User: The target is ClpS from Bacteroidota, the adaptor of the ATP-dependent Clp protease, and the binder is a nanobody.

Target sequence, possibly a single domain: MKEKSKVHESIDSGKNKIWSLTLYNDDIHTFDYVIKALIEVCGHDFVQAEQCAFITHYKGRCQVRTGEREDLKPMKERLVVKELKAIIE

Starting nanobody: QVQLQESGGGLVQAGGSLRLSCAASGQISGIFAMGWFRQAPGKEREFVALIFRRSGGTYYADSVQGRFTISRDNAETTVYLQMNSLKPEDTAVYYCAAGRGETGLGRDFFKYWGQGTQVTVSS

Computed backbone of the complex, before any changes:
């Protein structure tokens, strides 16, 4: 599910909270490494992964997925296994 | 090493347009992205626009979104910045910059820089 444009806007109100999986910058991993991880774990296409890697670098962090916490949890765990700093928030 | 050469700067009236070019030469095969920065007198250098060399994806600073367009030639060795609806605030030296994919995410990505080209927008 590639929802770069999915914002925390509730048109219908009152449903489950939509969570964000956020990647944070580090000074260890290369752009190539991060791009590959985002494609494998988060289902990004190549352009999306490139943009998220650059945003993570430039802004310090990037929202890489949204959804229910239970759906994001295994993705977060896989990113952590790859030694990337990822937080569900 | 990579050499970057800007051209196309000049003087233009507010509301006008200008197109900058940046030609890359040398060991360009590993260049991941090319882009533009600018620096006005007495201010810090700021990001303007970026294009990913392989995919063609783009990213823009908020201050130029909708007015500036970054593009590249078919050989992917020259990058252009089309600047429309220019304002006096766009007056700056514009620098072409490039970075490699092997760069660590937390380090300075843009390691190659041109000499800069002056853009002056008169009111």
């Amino acid at each position: 599910m590639k929802e770069k444009s999915k914002v925390h806007e509730s048109i219908d109100s009152g449903k489950n909270k939509i969570w964000s999986l956020t990647l944070y910058n580090d000074d260890i991993h290369t752009f190539d490494y991060v791009i590959k991880a985002l494609i494998e774990v988060c289902g990004h296409d190549f352009v999306q992964a490139e943009q998220c890697a650059f945003i993570t670098h430039y802004k310090g962090r990037c929202q890489v997925r949204t959804g229910e916490r239970e759906d994001l949890k295994p993705m977060k765990e896989r990113l952590v296994v790859k030694e990337l700093k990822a937080i569900i928030e | 090493q990579v050499q970057l050469q800007e051209s196309g700067g000049g003087l233009v009236q507010a509301g006008g347009s200008l197109r900058l070019s940046c030609a890359a030469s040398g060991q360009i095969s590993g260049i991941f992205a090319m882009g533009w920065f600018r620096q006005a007198p007495g201010k810090e250098r700021e990001f303007v626009a970026l294009i990913f060399r392989r995919s063609g994806g783009t990213y823009y600073a908020d201050s130029v979104q909708g007015r500036f367009t970054i593009s590249r030639d078919n050989a992917e060795t020259t990058v252009y910045l089309q600047m429309n609806s220019l304002k006096p605030e766009d007056t700056a030296v514009y620098y072409c910059a490039a970075g490699r994919g092997e760069t660590g995410l937390g380090r300075d990505f843009f390691k190659y820089w041109g000499q800069g080209t002056q853009v002056t927008v008169s009111s």

What does the binding site look like?

Reply: It comprises a polar target loop, Asn25 to Thr30, and helical surfaces bearing Phe31, Ile35, Glu50, Phe54, His57 and Tyr58. The nanobody's CDR3 runs along the loop, while CDR1, CDR2 and one framework residue meet the helices. Numbering is sequential along each chain, without an antibody scheme. All structures and binding effects here are computed, not measured.

User: In the binder's CDR3, Gly104 only grazes the target's His29, Thr30 and Phe31. What does glycine 104 to lysine do?

Reply: It is predicted to boost binding, and this mutant becomes the working design. The lysine rests against target Ile28, and binder Arg107 gains a salt bridge to target Asp27. A side chain here may add useful surface or steady the loop.

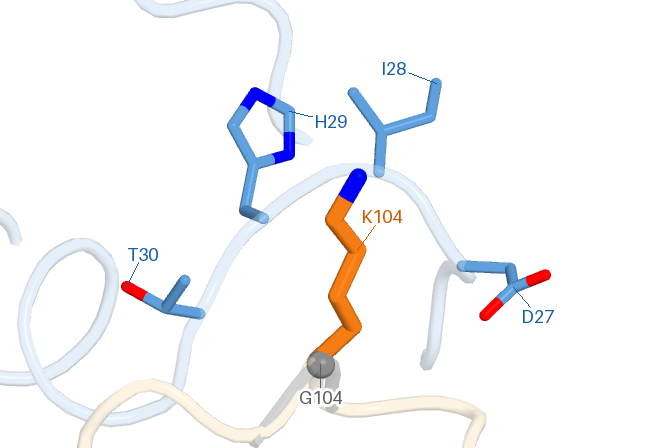
Glycine 104 to lysine near target Asp27, Ile28, His29 and Thr30, with the old side chain gray, the new one orange and target residues blue. These views use one predicted model apiece and draw its polar contacts as dashes; only those that persist from model to model count as bonds in the text.

User: Binder Thr58, in CDR2, hydrogen-bonds through its backbone to target Gln51. What about threonine 58 to asparagine?

Reply: Predicted binding is unchanged, so threonine stays. Asparagine makes the same bond, as expected for a contact that does not use the side chain.

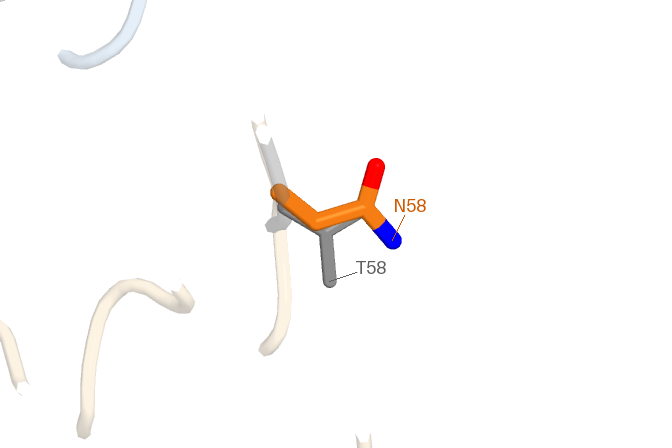
Threonine 58 to asparagine, with no target residue near enough to draw.

User: Take phenylalanine 52 to leucine together with lysine 104 to proline. The CDR2 ring lies against target Glu50, Gln51 and Phe54, and the lysine against Ile28.

Reply: The pair ranks worse and is dropped. Leucine keeps the ring's partners, but proline only skims the target loop. Binder Phe47 loses target Phe54 and Tyr58, and binder Thr58 loses its bond, although binder Ser55 gains contacts. The smaller leucine or the rigid proline could shift the fit, and their effects cannot be separated.

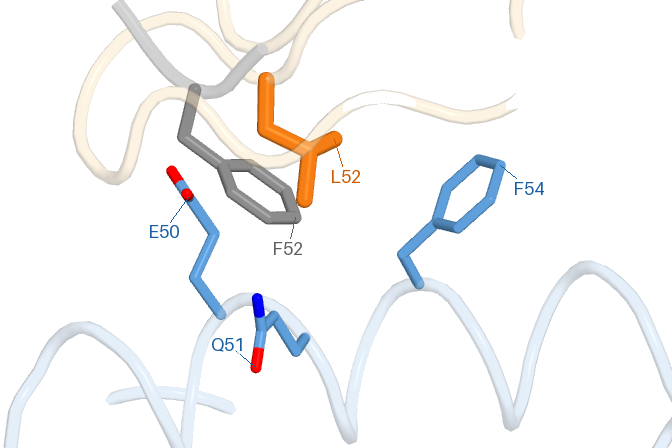
Phenylalanine 52 to leucine beside target Glu50, Gln51 and Phe54.

User: Phe109 in CDR3 sits against the target's Phe31 and His57. How does phenylalanine 109 to glutamate fare?

Reply: It is computed to be strongly unfavorable and is not kept. Glutamate reaches both residues and even hydrogen-bonds to His57. That bond probably cannot repay the cost of taking a charge out of water and placing it beside an aromatic ring.

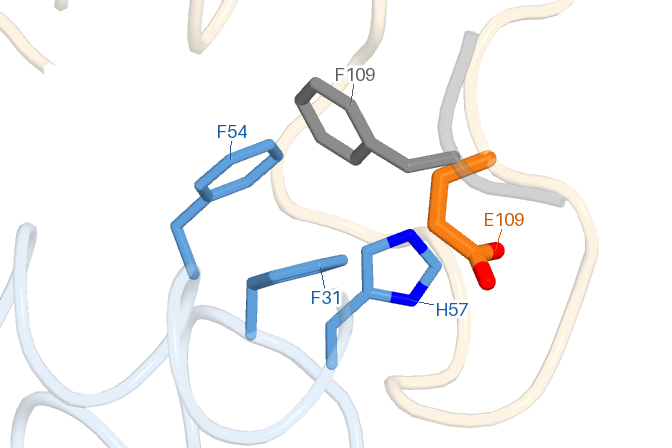
Phenylalanine 109 to glutamate among target Phe31, Phe54 and His57.

User: Binder Gly106 shares a backbone hydrogen bond with target Asp26. What happens with glycine 106 to lysine?

Reply: Predicted binding is reduced, so glycine remains. Lysine preserves that bond, adds one from its backbone to target Asn25, and lies along Asn25, Asp26 and Asp27. These contacts do not explain the loss. Possibly this part of CDR3 needs a backbone shape that glycine adopts more easily.

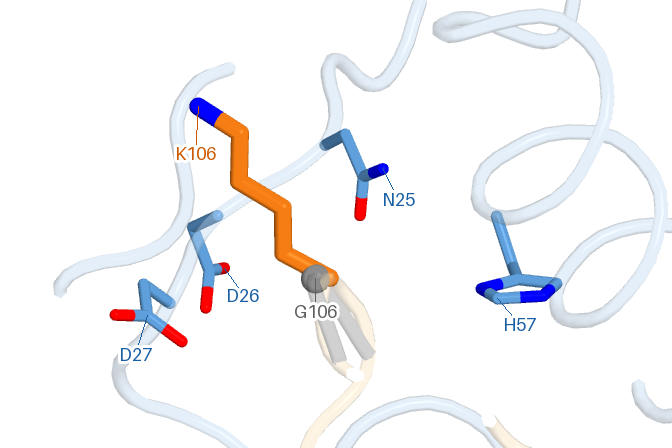
Glycine 106 to lysine near target Asn25, Asp26, Asp27 and His57.

User: And phenylalanine 109 to leucine, again replacing the ring that meets target Phe31 and His57?

Reply: This substitution is predicted to be beneficial and joins Lys104 in the working design. Leucine holds both contacts and adds target Phe54, while binder Lys104 picks up target His29. Taken with the glutamate result, this suggests that the spot suits a nonpolar side chain, and that a branched one fits better than a flat ring.

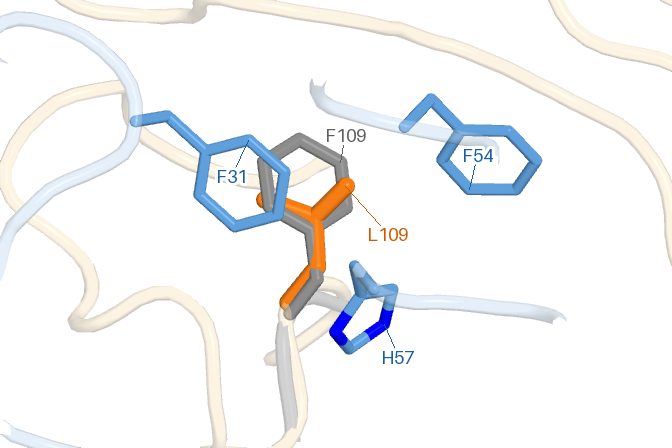
Phenylalanine 109 to leucine among target Phe31, Phe54 and His57.

User: Binder Lys104 now lies along target Ile28, His29 and Thr30. What does lysine 104 to valine give?

Reply: The mutant ranks about the same, and lysine is retained. Valine contacts target Asp27 and Ile28, while the salt bridge from binder Arg107 disappears. The earlier gain over glycine therefore seems to need neither a positive charge here nor that bridge.

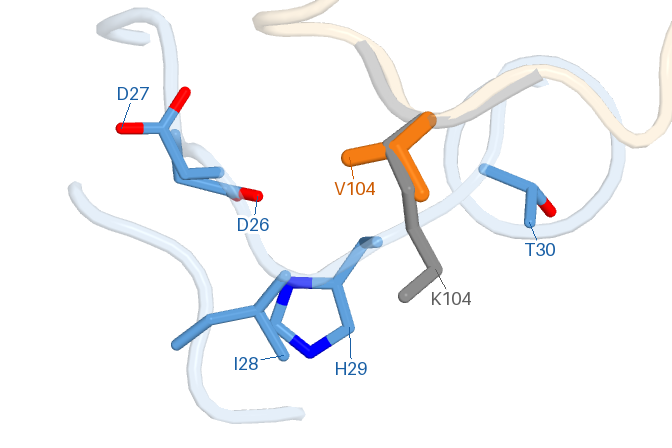
Lysine 104 to valine along the target loop from Asp26 to Thr30.

User: In CDR2, Tyr59 covers the target's Phe54, Ile55 and Tyr58. What about tyrosine 59 to histidine?

Reply: It is predicted to diminish binding, so tyrosine stays. Histidine reaches only Phe54, and binder Ser55 loses contact with target Phe46. The smaller, more polar ring probably covers this hydrophobic patch less well.

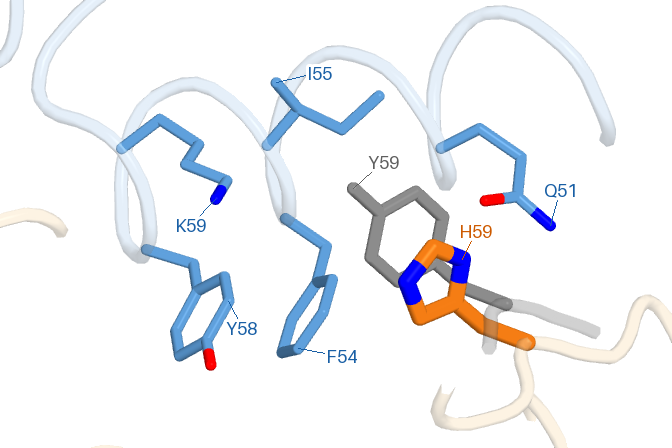
Tyrosine 59 to histidine near target Phe54, Ile55 and Tyr58.

User: Phe32 in CDR1 nestles against target Phe31, Ile35 and Glu50. How does phenylalanine 32 to asparagine compare?

Reply: The change is predicted to be deleterious and is discarded. Asparagine hydrogen-bonds to Glu50 but gives up the ring's packing. New polar contacts form elsewhere, including a salt bridge from binder Arg54 to target Asp32, yet they apparently cannot replace nonpolar cover over target Phe31 and Ile35.

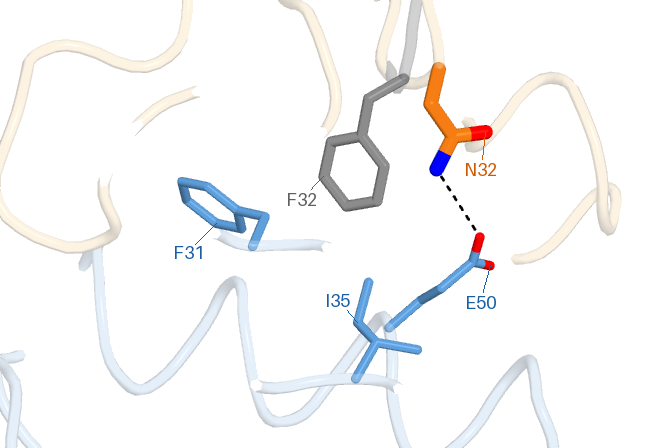
Phenylalanine 32 to asparagine beside target Phe31, Ile35 and Glu50.

User: Binder Arg107 leans on target Asp27, forms a salt bridge with it, and bonds through its backbone to target His57. What does arginine 107 to threonine do?

Reply: It is predicted to be neutral, and the working design keeps arginine. Threonine retains only the backbone bond. The salt bridge seems to contribute little, perhaps because water competes for both charges.

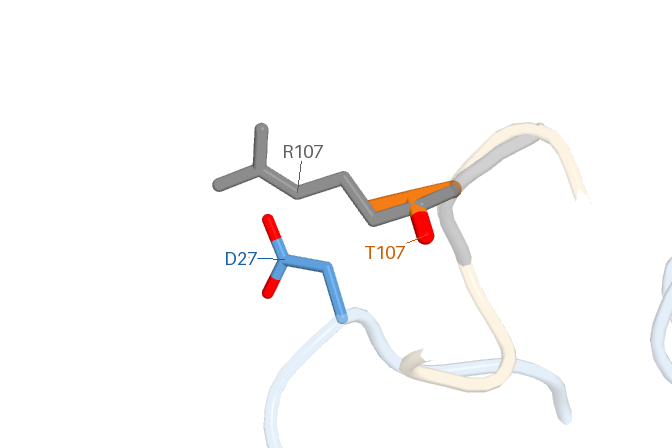
Arginine 107 to threonine near target Asp27.

User: Arg53 in CDR2 has no lasting contact with the target. What about arginine 53 to serine?

Reply: Predicted binding is unchanged, and the substitution is not adopted. Serine makes no stable contact either. Binder Ser55 and Lys104 lose some packing without evident cost, which suggests those contacts are peripheral.

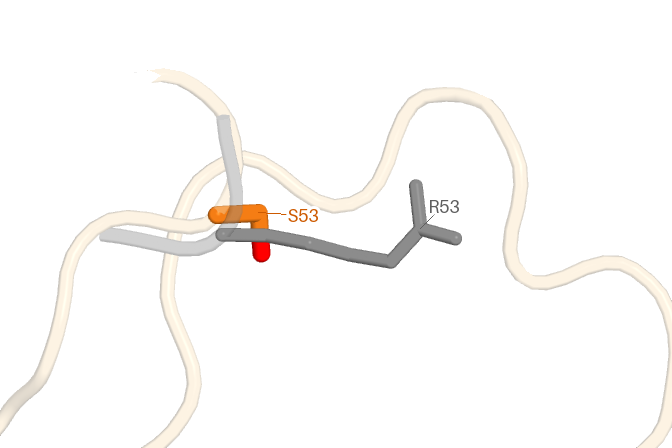
Arginine 53 to serine, with no target residue close enough to show.

User: Consider phenylalanine 52 to aspartate, replacing the binder ring that rests on target Glu50, Gln51 and Phe54.

Reply: That mutant ranks far worse and is set aside. Aspartate contacts only Glu50, bringing two negative charges together, and binder Phe47 loses target Phe54. Repulsion and the loss of nonpolar surface probably both contribute, and new contacts from neighboring binder residues do not compensate.

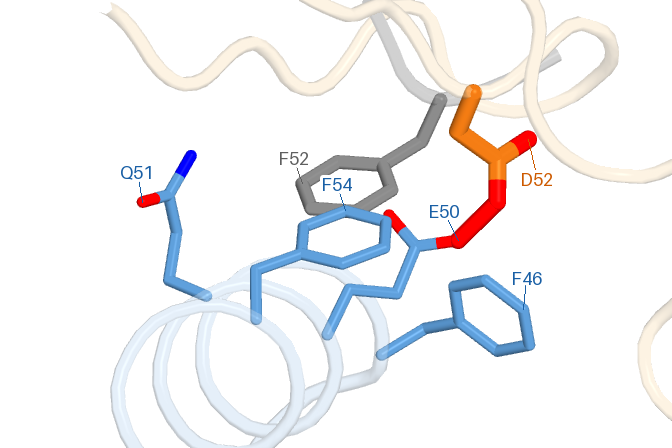
Phenylalanine 52 to aspartate among target Phe46, Glu50, Gln51 and Phe54.

User: What about phenylalanine 32 to leucine with leucine 105 to methionine? Binder Phe32 meets target Phe31, Ile35 and Glu50. Leu105, in CDR3, sits among target Asn25, Phe31, Val34, Ala53, Thr56 and His57, with backbone bonds to His29 and His57.

Reply: Predicted binding is improved, and both substitutions enter the working design. Leu32 keeps the ring's partners. Met105 occupies the same pocket, exchanging packing on target Asn25 for a backbone bond to it. Binder Gly106 gains a backbone bond to target Asp27, while binder Phe52 loses target Phe54 and binder Lys104 loses Ile28 and His29. Flexible methionine may seat the loop better, or leucine may fit its patch better, but neither can be credited alone.

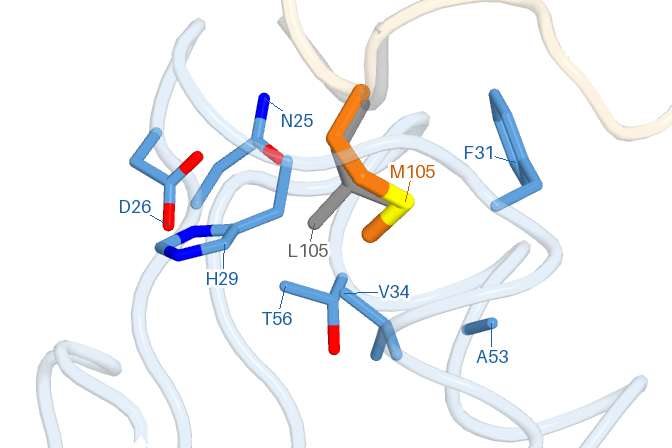
Leucine 105 to methionine, surrounded by target residues including Asn25, Phe31, Val34, Ala53 and Thr56.

User: In CDR3, Arg100 has no persistent target contact, and Glu102 lies near the like-charged target Asp32. What do arginine 100 to glutamate and glutamate 102 to threonine do together?

Reply: They are predicted to be neutral and are not carried forward. Glu100 makes no lasting contact, and Thr102 just brushes target Thr30 and Asp32. The repulsion that is removed may be weak, or the two substitutions may offset each other.

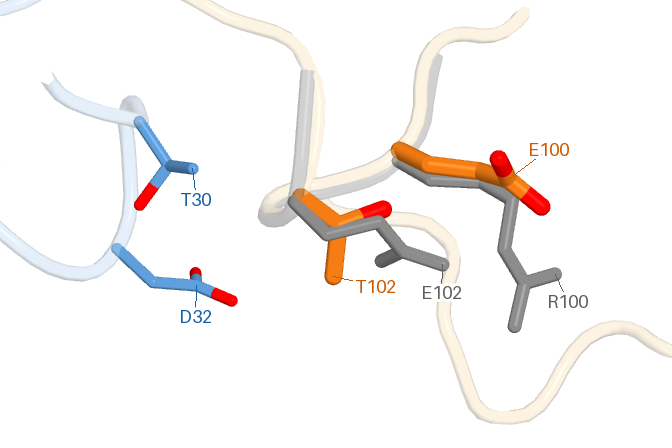
Arginine 100 to glutamate and glutamate 102 to threonine, with target Thr30 and Asp32.

User: Gly57 in CDR2 lightly touches target Val47, and Asp108 in CDR3 lightly touches target His57. How does glycine 57 to glutamate fare with aspartate 108 to serine?

Reply: The combination is computed to be highly unfavorable, so the working design stands. Glu57 finds no stable partner, and Ser108 still only grazes target His57. Elsewhere, binder Leu32 loses target Ile35, binder Phe47 loses target Phe54, and binder Thr58 loses its bond to target Gln51. The substituted residues' own contacts explain little. Either change might disturb a loop's shape and shift the binder.

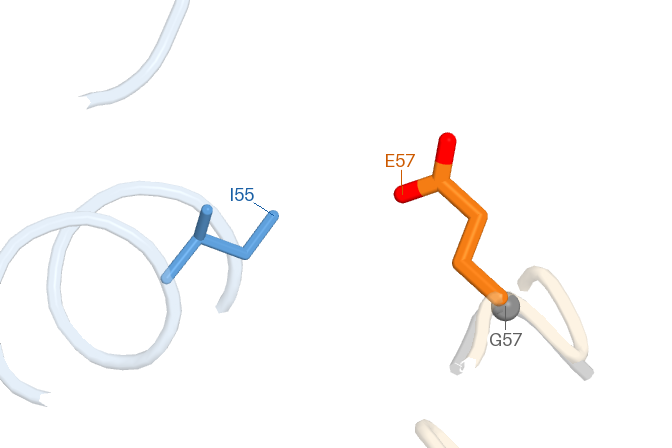
Glycine 57 to glutamate near target Ile55, with the previous binder superimposed on the new pose.

User: And arginine 53 to alanine, where the binder's arginine has no steady partner on the target?

Reply: It ranks about the same, so arginine stays. Alanine also makes no lasting contact. Like the serine result, this suggests that the side chain here matters little to the interface.

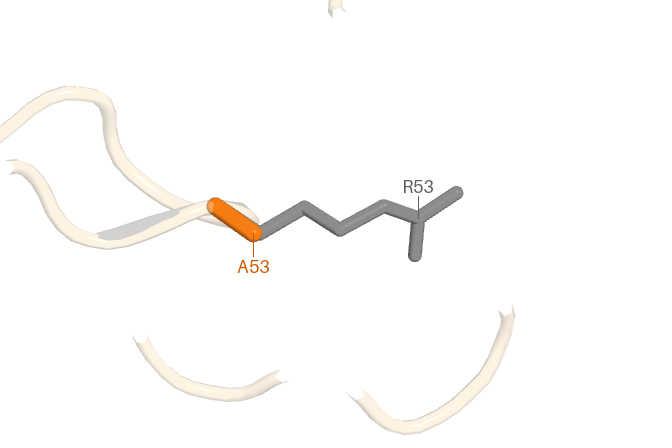
Arginine 53 to alanine, with no target residue within drawing range.

User: Which design is best overall?

Reply: The one combining phenylalanine 32 to leucine, glycine 104 to lysine, leucine 105 to methionine and phenylalanine 109 to leucine. It ranks far better than the start, and its interface is predicted with confidence.

Final nanobody: QVQLQESGGGLVQAGGSLRLSCAASGQISGILAMGWFRQAPGKEREFVALIFRRSGGTYYADSVQGRFTISRDNAETTVYLQMNSLKPEDTAVYYCAAGRGETKMGRDLFKYWGQGTQVTVSS

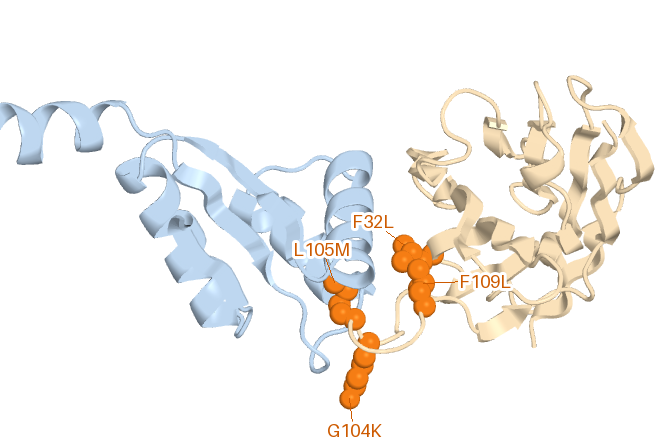
The whole final complex, with the target pale blue, the binder pale orange and side chains that differ from the start as orange spheres.

User: So what does this target want from a binder?

Reply: The predictions favor nonpolar side chains around target Phe31 and Phe54. That means leucine at binder position 109, and leucine at 32 paired with methionine at 105, which fills the pocket lined by target Val34, Ala53 and Thr56. They also favor keeping the binder's aromatic Phe52 and Tyr59. Binder Phe47 and Leu50 add to the cover over target Phe54, though neither is varied.

Binder positions 101, 103, 105 and 106 hold the target's Asn25 to Asp32 stretch through backbone hydrogen bonds. Glycine is preferred over lysine at 106, whereas 104 does better with lysine than glycine and accepts valine equally. Positions 53, 58 and 107 tolerate the replacements tried.

The predictions argue most strongly against acidic residues at binder positions 52 and 109, and against changing Gly57 and Asp108 together to glutamate and serine. They also disfavor asparagine at 32, histidine at 59, and leucine at 52 combined with proline at 104. On this surface, an added hydrogen bond or salt bridge is not predicted to make up for lost nonpolar packing.